# Nanobody design against a Duganella killer protein

The target is a plasmid maintenance system killer protein from Duganella.

Target sequence: MSFQAKEIRHKGLQRFWNSAGKDTSGISASKAKVTRAILVHLHTARSLDDLRGGLGVSKNFKQLSGHACRYSIEVNANWRITFDCADPHSGELTNIDLEDLHRRGGAKRH

Starting nanobody (VHH): QVQLVESGGGLVQAEGSLRLSCLVSGDTIEDNPIGWYRQAPGKQREFVARILSNGYINYADSVRGRFTISKDNSKKTLYLQMGSLQPEDTAVYYCRLWDFLSYWGQGTQVTVSS

Backbone model:
């Protein structure tokens, strides 16, 4: 599996990736190490199962309720990285985002 | 800045064993995937083995069952134990750390004679 930088929808996260971790202006510097590890694993995993194994329970890797192919990985108690994976065995990841978890259940509050 | 230094290459007879080491300086290796590639004369560089941050391991089919990858986070060292070596395993072996930009070592020569 891999992704192209253009699939990172969060502009701060995209700058972080494109700058090789040097530009943390759009993410918290305290999150930089964990965010780096997650993005590198997303870019290097061979399949969704490899990604789940590599990031595991400590990152709360899960499929999002109500979505057939969207997943989340926790950065910390407040933030998660989300992405689409249409082919769990070899597919390219799309719609990569950084989302706020300030409320339980996290998604889609107005 | 991260530097990778391979060692342990050399000349070995077929069916022999060899252990490669890769010392990582600069940062810790526990949070990043790290692994081995090799390049035989006249061929493209090919994947050999990788260990992920949580200990998940991938092997190329050609080395599965003969090679064992491991790491020691306290020593910042990656290992490749190579057993049942064949002439086809002759190559320069490279350590790779996956980050935003991958880091590569200089390589260590492994030569397996028949």
């Amino acid at each position: 599996m891999s992704f192209q930088a253009k699939e990172i929808r969060h502009k701060g996260l995209q700058r972080f990736w494109n700058s090789a971790g040097k530009d943390t202006s759009g993410i918290s510097a305290s999150k930089a190490k964990v965010t780096r590890a997650i993005l590198v694993h997303l870019h290097t995993a061979r399949s969704l199962d490899d990604l789940r194994g590599g990031l595991g329970v400590s990152k709360n890797f899960k499929q999002l309720s109500g979505h057939a192919c969207r997943y989340s990985i926790e950065v910390n108690a407040n933030w998660r990285i989300t992405f689409d994976c249409a082919d769990p065995h070899s597919g390219e990841l799309t719609n990569i985002d950084l989302e706020d978890l300030h409320r339980r259940g996290g998604a889609k509050r107005h | 800045q991260v530097q990778l230094v391979e060692s342990g290459g050399g000349l070995v007879q077929a069916e022999g064993s060899l252990r490669l080491s890769c010392l990582v300086s600069g940062d810790t290796i526990e949070d990043n995937p790290i692994g081995w590639y090799r390049q035989a004369p006249g061929k493209q560089r090919e994947f050999v083995a990788r260990i992920l941050s949580n200990g998940y391991i991938n092997y190329a089919d050609s080395v599965r069952g003969r090679f064992t990858i491991s790491k020691d986070n306290s020593k910042k060292t990656l290992y490749l134990q190579m057993g049942s070596l064949q002439p086809e395993d002759t190559a320069v072996y490279y350590c790779r750390l996956w980050d935003f930009l991958s880091y590569w070592g200089q390589g260590t020569q492994v030569t397996v004679s028949s």

The target's site is mostly helical. It includes an aromatic patch at Phe16 and Trp17, basic Lys33 and Arg36, a stretch from Ala37 to Thr44, and acidic Asp49 and Asp50 near Gly53 and Gly54. Numbering is sequential along each chain and follows no antibody scheme.

Each design changes the binder and is compared with the reference, the best design so far, initially the starting nanobody. All structures and binding effects are computed, not measured, and may be mistaken.

## Design 1

Pro33 to Phe with Phe100 to Asp is predicted to destabilize the complex. In the reference, Pro33 in CDR1 rests on target Val40, while Phe100 in CDR3 lies against target Phe16, Trp17, Ala20, Gly21 and Arg36. The variant cannot be placed reliably. A carboxylate probably suits that largely nonpolar patch poorly, though either change could be responsible.

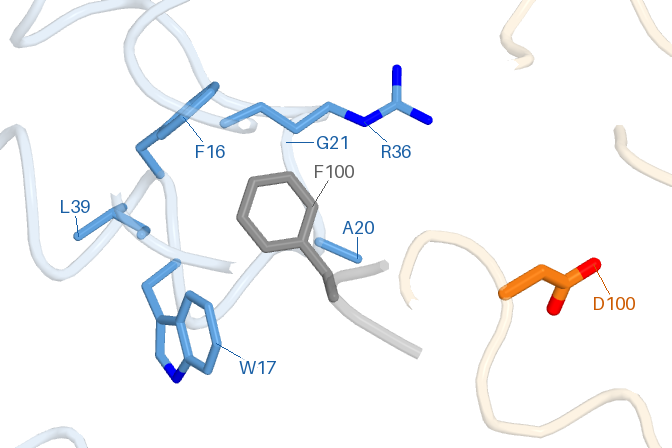
Phe100 to Asp, overlaid on the reference pose near target Phe16, Trp17 and Arg36, with the old side chain gray, the new one orange and target residues blue. Only one of the repeated predictions is pictured each time, with dashes for its possible hydrogen bonds; only those that persist from model to model count as bonds in the text.

## Design 2

With Asn54 to Tyr and Phe100 to Trp, predicted binding is weaker. Asn54 in CDR2 touches target Gly54 in the reference, but the new binding geometry is uncertain. Tryptophan preserves aromatic character at position 100, so added bulk at either position may be the difficulty.

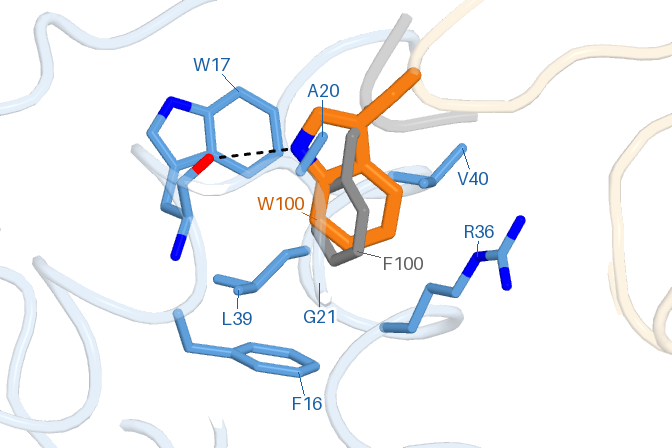
Phe100 to Trp beside target Phe16, Trp17, Arg36 and Val40.

## Design 3

The design with Tyr56 to Ser and Phe100 to Thr is expected to be a weaker binder. It gives up two rings, one in CDR2 against target Gly53 and one on the aromatic patch. No dependable pose emerges, but small polar side chains would presumably cover less of both surfaces.

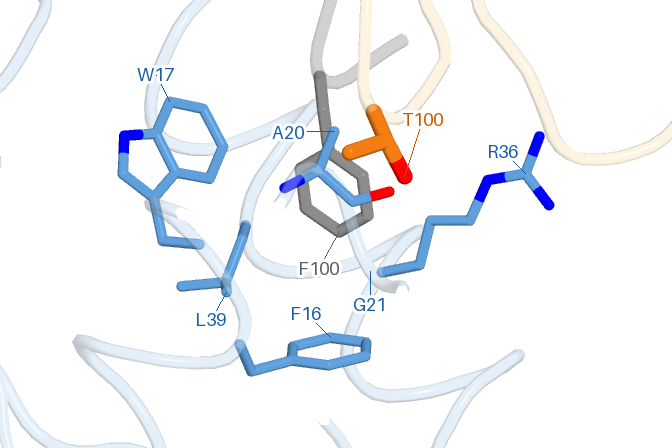
Phe100 to Thr, overlaid on the reference pose near target Phe16, Trp17 and Arg36.

## Design 4

Changing Asn32 to His and Phe100 to His weakens predicted binding. Asn32 in CDR1 only grazes target Arg36 in the reference, and the variant's contacts are unresolved. Histidine keeps a ring at position 100, though perhaps one too polar for the patch.

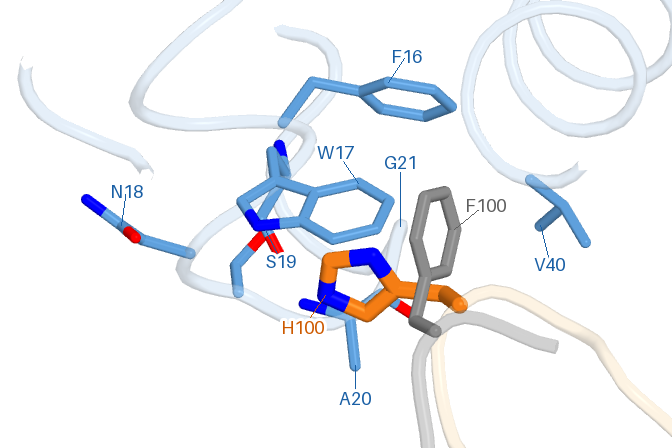
Phe100 to His, overlaid on the reference pose near target Phe16, Trp17 and Ala20.

## Design 5

Asp31 to Leu with Asn54 to Gln is predicted to stabilize the complex greatly. In CDR1, Leu31 still packs on target Lys33, without the aspartate's salt bridge. Where Asn54 simply touched target Gly54, Gln54 adds a backbone-to-backbone hydrogen bond with it, reaches target Leu55 and Ser58, and hydrogen bonds to the serine.

Nearby, binder Leu52 meets target Asp50, and the backbone of binder Ser53 bonds to target His41. Glutamine's longer reach may explain the gain, but neither change is tested alone. Both enter the new reference.

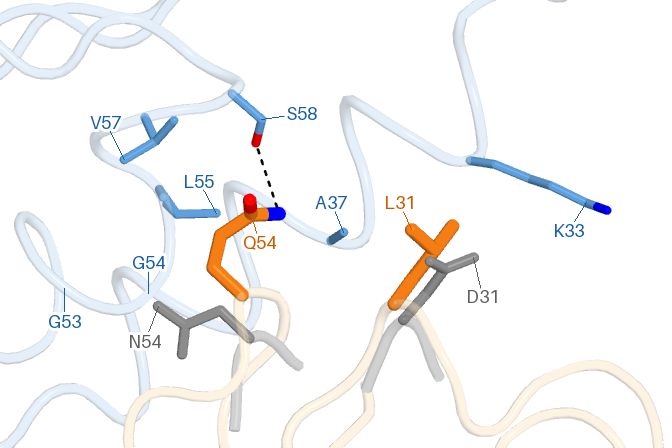
Asn54 to Gln and Asp31 to Leu with target Lys33, Gly54, Leu55 and Ser58.

## Design 6

Predicted binding is weaker after Leu52 to Val. This CDR2 leucine spans target His41, Asp50 and Gly54, whereas valine misses Asp50. Binder Ser53 and Gln54 also lose their backbone hydrogen bonds. Although binder Leu31 and Phe100 gain contacts, the shorter side chain seems to seat CDR2 less well.

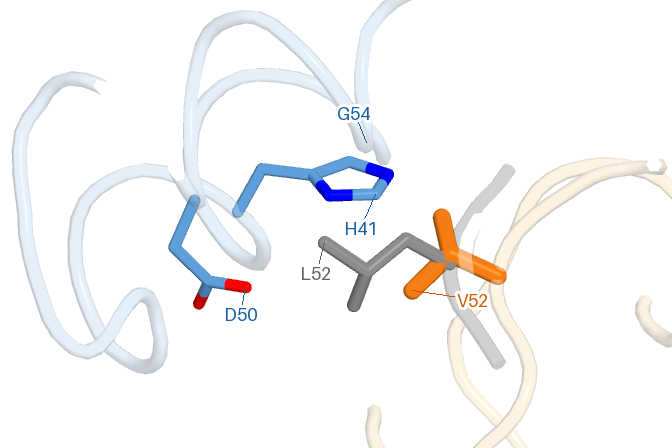
Leu52 to Val among target His41, Asp50 and Gly54.

## Design 7

Tyr56 to Trp leaves predicted binding about the same. Tyrosine lies against target Asp49, Asp50 and Gly53; tryptophan loses Asp49 but hydrogen bonds to Asp50. The trade appears even, and the reference keeps tyrosine.

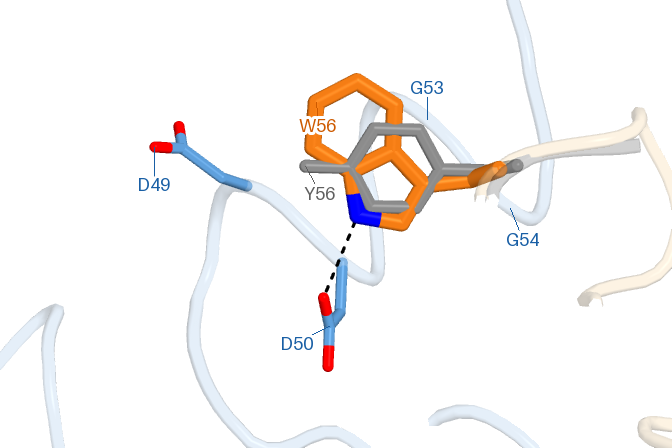
Tyr56 to Trp beside target Asp49, Asp50 and Gly53.

## Design 8

With Asp99 to Asn, the nanobody is expected to be a stronger binder. The CDR3 aspartate forms a salt bridge with target Arg36, while asparagine only brushes that arginine and target Val40. Binder Asn32 gains packing on target Ala37. These contacts do not readily explain the improvement, though a neutral amide may be easier to withdraw from water. This design becomes the reference.

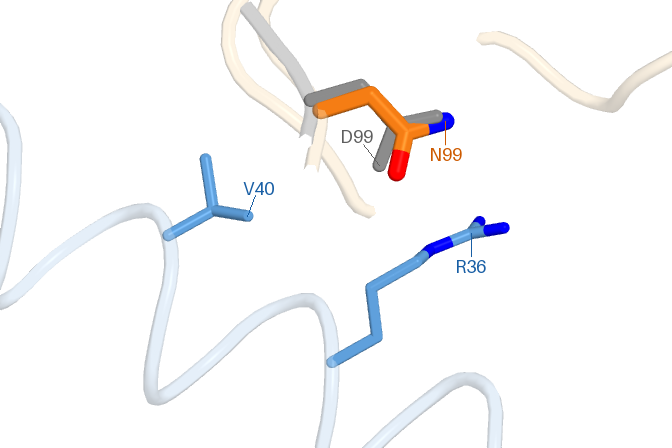
Asp99 to Asn near target Arg36 and Val40.

## Design 9

Asp27 to Ser with Tyr56 to Arg is predicted to destabilize the complex severely. Ser27 in CDR1 loses the salt bridge to target Arg36. Arg56 keeps the tyrosine's packing on target Asp50 and Gly53 and forms salt bridges with target Asp49 and Asp50, but binder Gln54 lets go of target Ser58. The new charge pairs apparently fail to offset the losses.

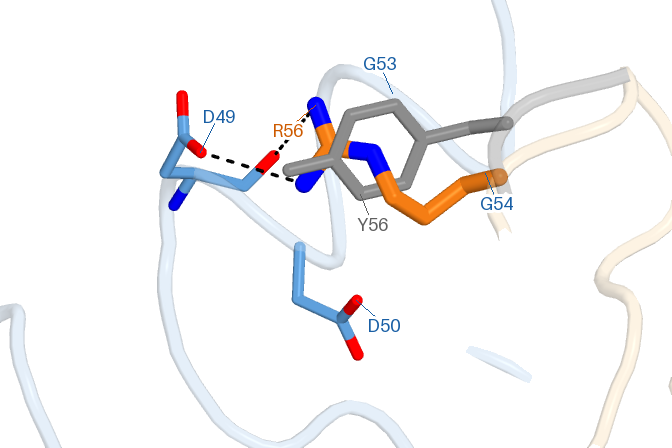
Tyr56 to Arg beside target Asp49, Asp50 and Gly53.

## Design 10

After Asn32 to Ile and Asn58 to Val, predicted binding is much weaker. In the reference, Asn32 sits against target Ala37, and Asn58 in CDR2 hydrogen bonds to target Asp50. Valine's side chain cannot make that bond, but without a trustworthy pose the cause remains open.

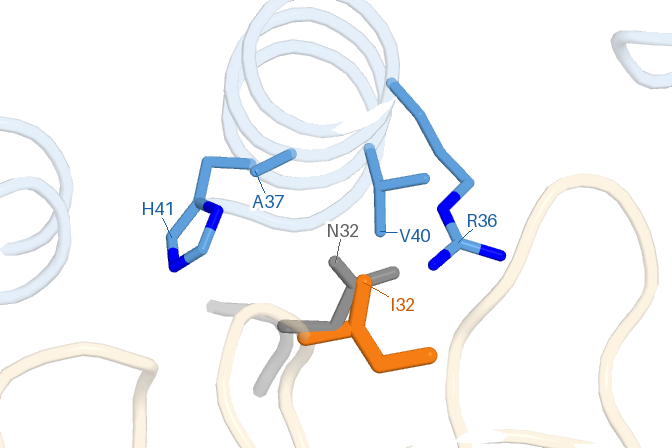
Asn32 to Ile near target Arg36, Ala37 and His41.

## Design 11

Ser53 to Thr and Tyr59 to Ala are expected to give a much weaker binder. Thr53 bonds to target His41 through its side chain, where serine used its backbone. Binder Asn32 trades packing on target Ala37 for a hydrogen bond to target Arg36. Neither residue at position 59 steadily touches the target, so the contacts explain little; CDR2's own shape may suffer.

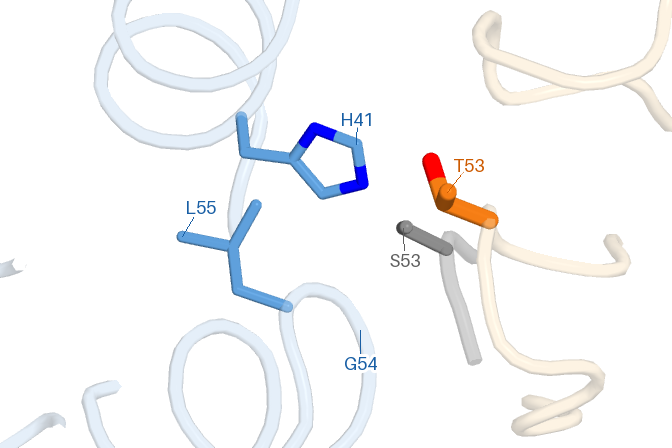
Ser53 to Thr with target His41, Gly54 and Leu55.

## Design 12

Together, Leu52 to Arg and Asn99 to Ile are predicted to destabilize the complex greatly. Arg52 hydrogen bonds to target His41 and Thr44 but loses leucine's contact with target Asp50. Ile99 packs on target Arg36, which asparagine only grazed. Binder Arg50 loses its salt bridge to target Asp50, and binder Ser53 its bond to target His41, suggesting that another arginine disrupts CDR2.

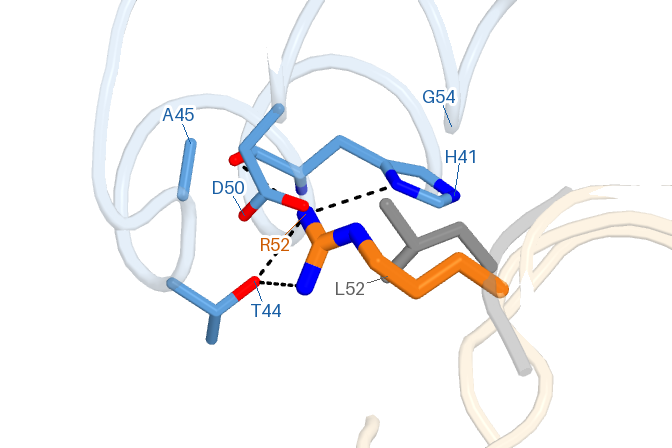
Leu52 to Arg among target His41, Thr44 and Asp50.

## Design 13

Predicted binding is stronger with Thr28 to Asp and Gly55 to Thr. Neither original residue has a steady target contact. Asp28 in CDR1 now forms a salt bridge with target Lys33, while Thr55 in CDR2 skims target Gly53.

Binder Leu31 leaves target Lys33 for Ala37 and takes over from binder Ser53 in making a backbone bond to target His41. Ser53 bonds instead to the backbone of target Gly53. The charge pair is a plausible cause, although the rearrangement may matter too. Both changes join the reference.

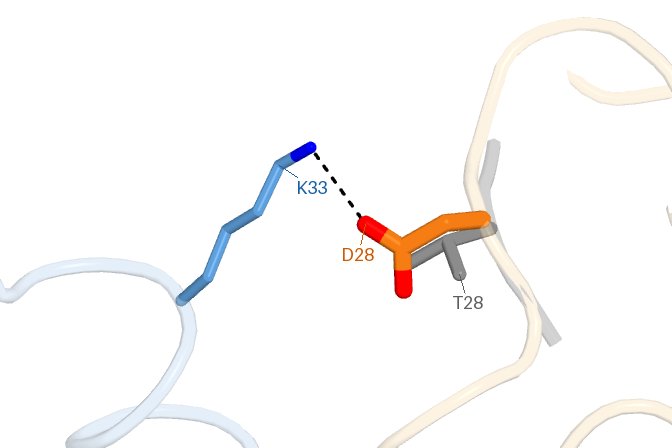
Thr28 to Asp beside target Lys33.

## Design 14

Arg50 to Leu with Ser53 to Gln makes predicted binding far weaker. Arg50 in CDR2 bonds to the backbone of target Thr44 and pairs with target Asp50, despite lying near the like charge of target Arg46. Leucine makes no lasting contact. Gln53 still touches target Gly54 but loses serine's bond to target Gly53. Losing these polar links probably outweighs any relief of repulsion.

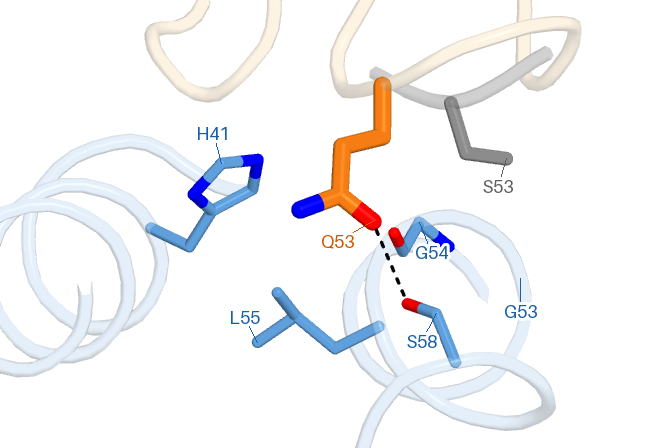
Ser53 to Gln near target His41, Gly53 and Gly54.

## Design 15

The design with Asp27 to Ser and Phe100 to Val is expected to be a far weaker binder. Both original residues engage target Arg36, by charge and by packing respectively, and the variant has no reliable placement. Valine is nonpolar but may be too short to cover the aromatic patch.

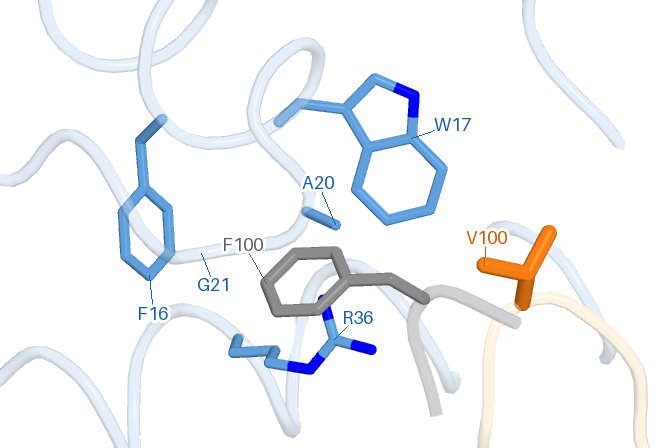
Phe100 to Val beside target Phe16, Trp17 and Arg36.

## Design 16

Asn32 to Asp with Phe100 to Gly is predicted to destabilize the complex severely. One change adds charge where the reference meets target Ala37, and the other removes the ring from the aromatic patch. Either could be costly, and the resulting pose is uncertain.

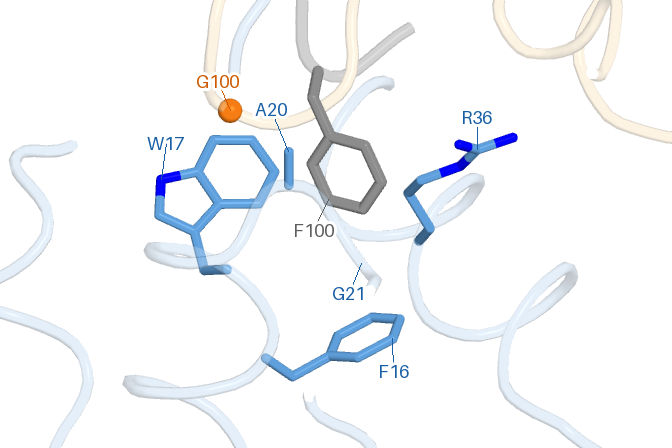
Phe100 to Gly beside target Phe16, Trp17 and Arg36.

## Design 17

With Asn32 to Asp and Tyr56 to Val, predicted binding is much weaker. Asp32 leaves target Ala37 and only skims target Arg36 and His41. Val56 still touches target Asp50 and Gly53 but lacks tyrosine's contact with Asp49 and hydrogen bond to Asp50. Binder Arg50 also loses its salt bridge, so a looser hold on target Asp50 may contribute.

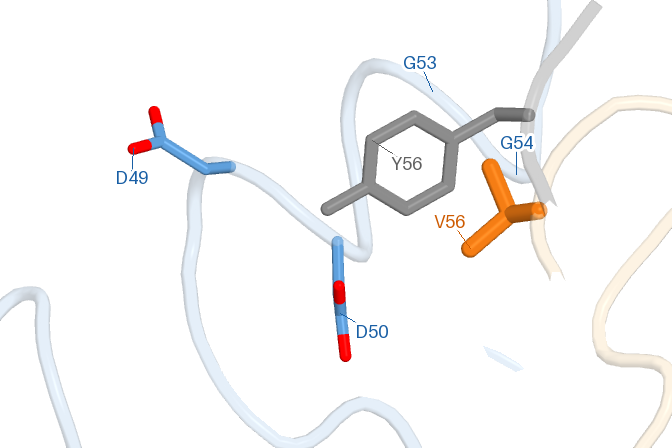
Tyr56 to Val near target Asp49, Asp50 and Gly53.

## Design 18

Tyr56 to Ser and Trp98 to Phe are expected to yield a much weaker binder. Ser56 touches only target Gly53, abandoning both aspartates, and binder Leu52 slips off target His41. In CDR3, Phe98 retains tryptophan's contact with target Thr44. This points toward position 56, without isolating it.

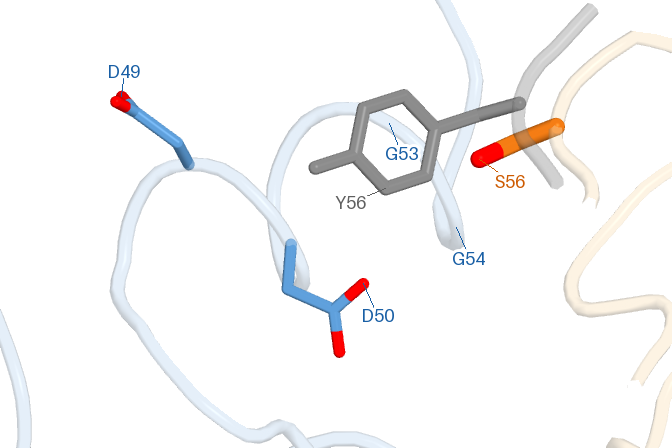
Tyr56 to Ser near target Asp49, Asp50 and Gly53.

## What the target favors

Design 13 is the best overall, with predicted binding far stronger than at the start. It carries Thr28 to Asp, Asp31 to Leu, Asn54 to Gln, Gly55 to Thr and Asp99 to Asn, and its interface is modelled with confidence.

Final sequence: QVQLVESGGGLVQAEGSLRLSCLVSGDDIELNPIGWYRQAPGKQREFVARILSQTYINYADSVRGRFTISKDNSKKTLYLQMGSLQPEDTAVYYCRLWNFLSYWGQGTQVTVSS

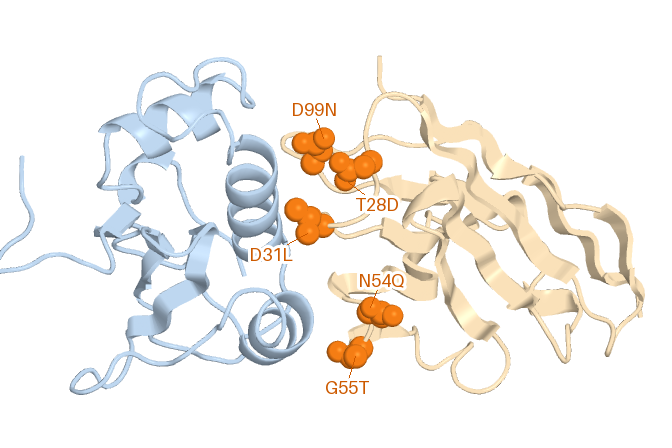
The final complex, with the target pale blue, the binder pale orange and side chains that differ from the start as orange spheres.

In CDR3, the predictions favor Phe100 on the target's aromatic patch. Every design replacing it lacks a reliable pose, although each carries a second change. Trp98 covers target Thr44, and neutral Asn99 is preferred to aspartate.

In CDR1, they favor acidic residues at 27 and 28, facing target Arg36 and Lys33, with Leu31 and Asn32 against target Ala37. In CDR2, they favor Arg50, Leu52, a large aromatic at 56 and Asn58 around target Asp50, together with a small Ser53 and the Gln54 that arrives with Leu31.

The predictions argue against shortening Leu52 and, from paired changes, against shrinking the rings at 56 and 100 or removing the charges at 27 and 50. They also discourage adding salt bridges at the expense of existing packing and hydrogen bonds.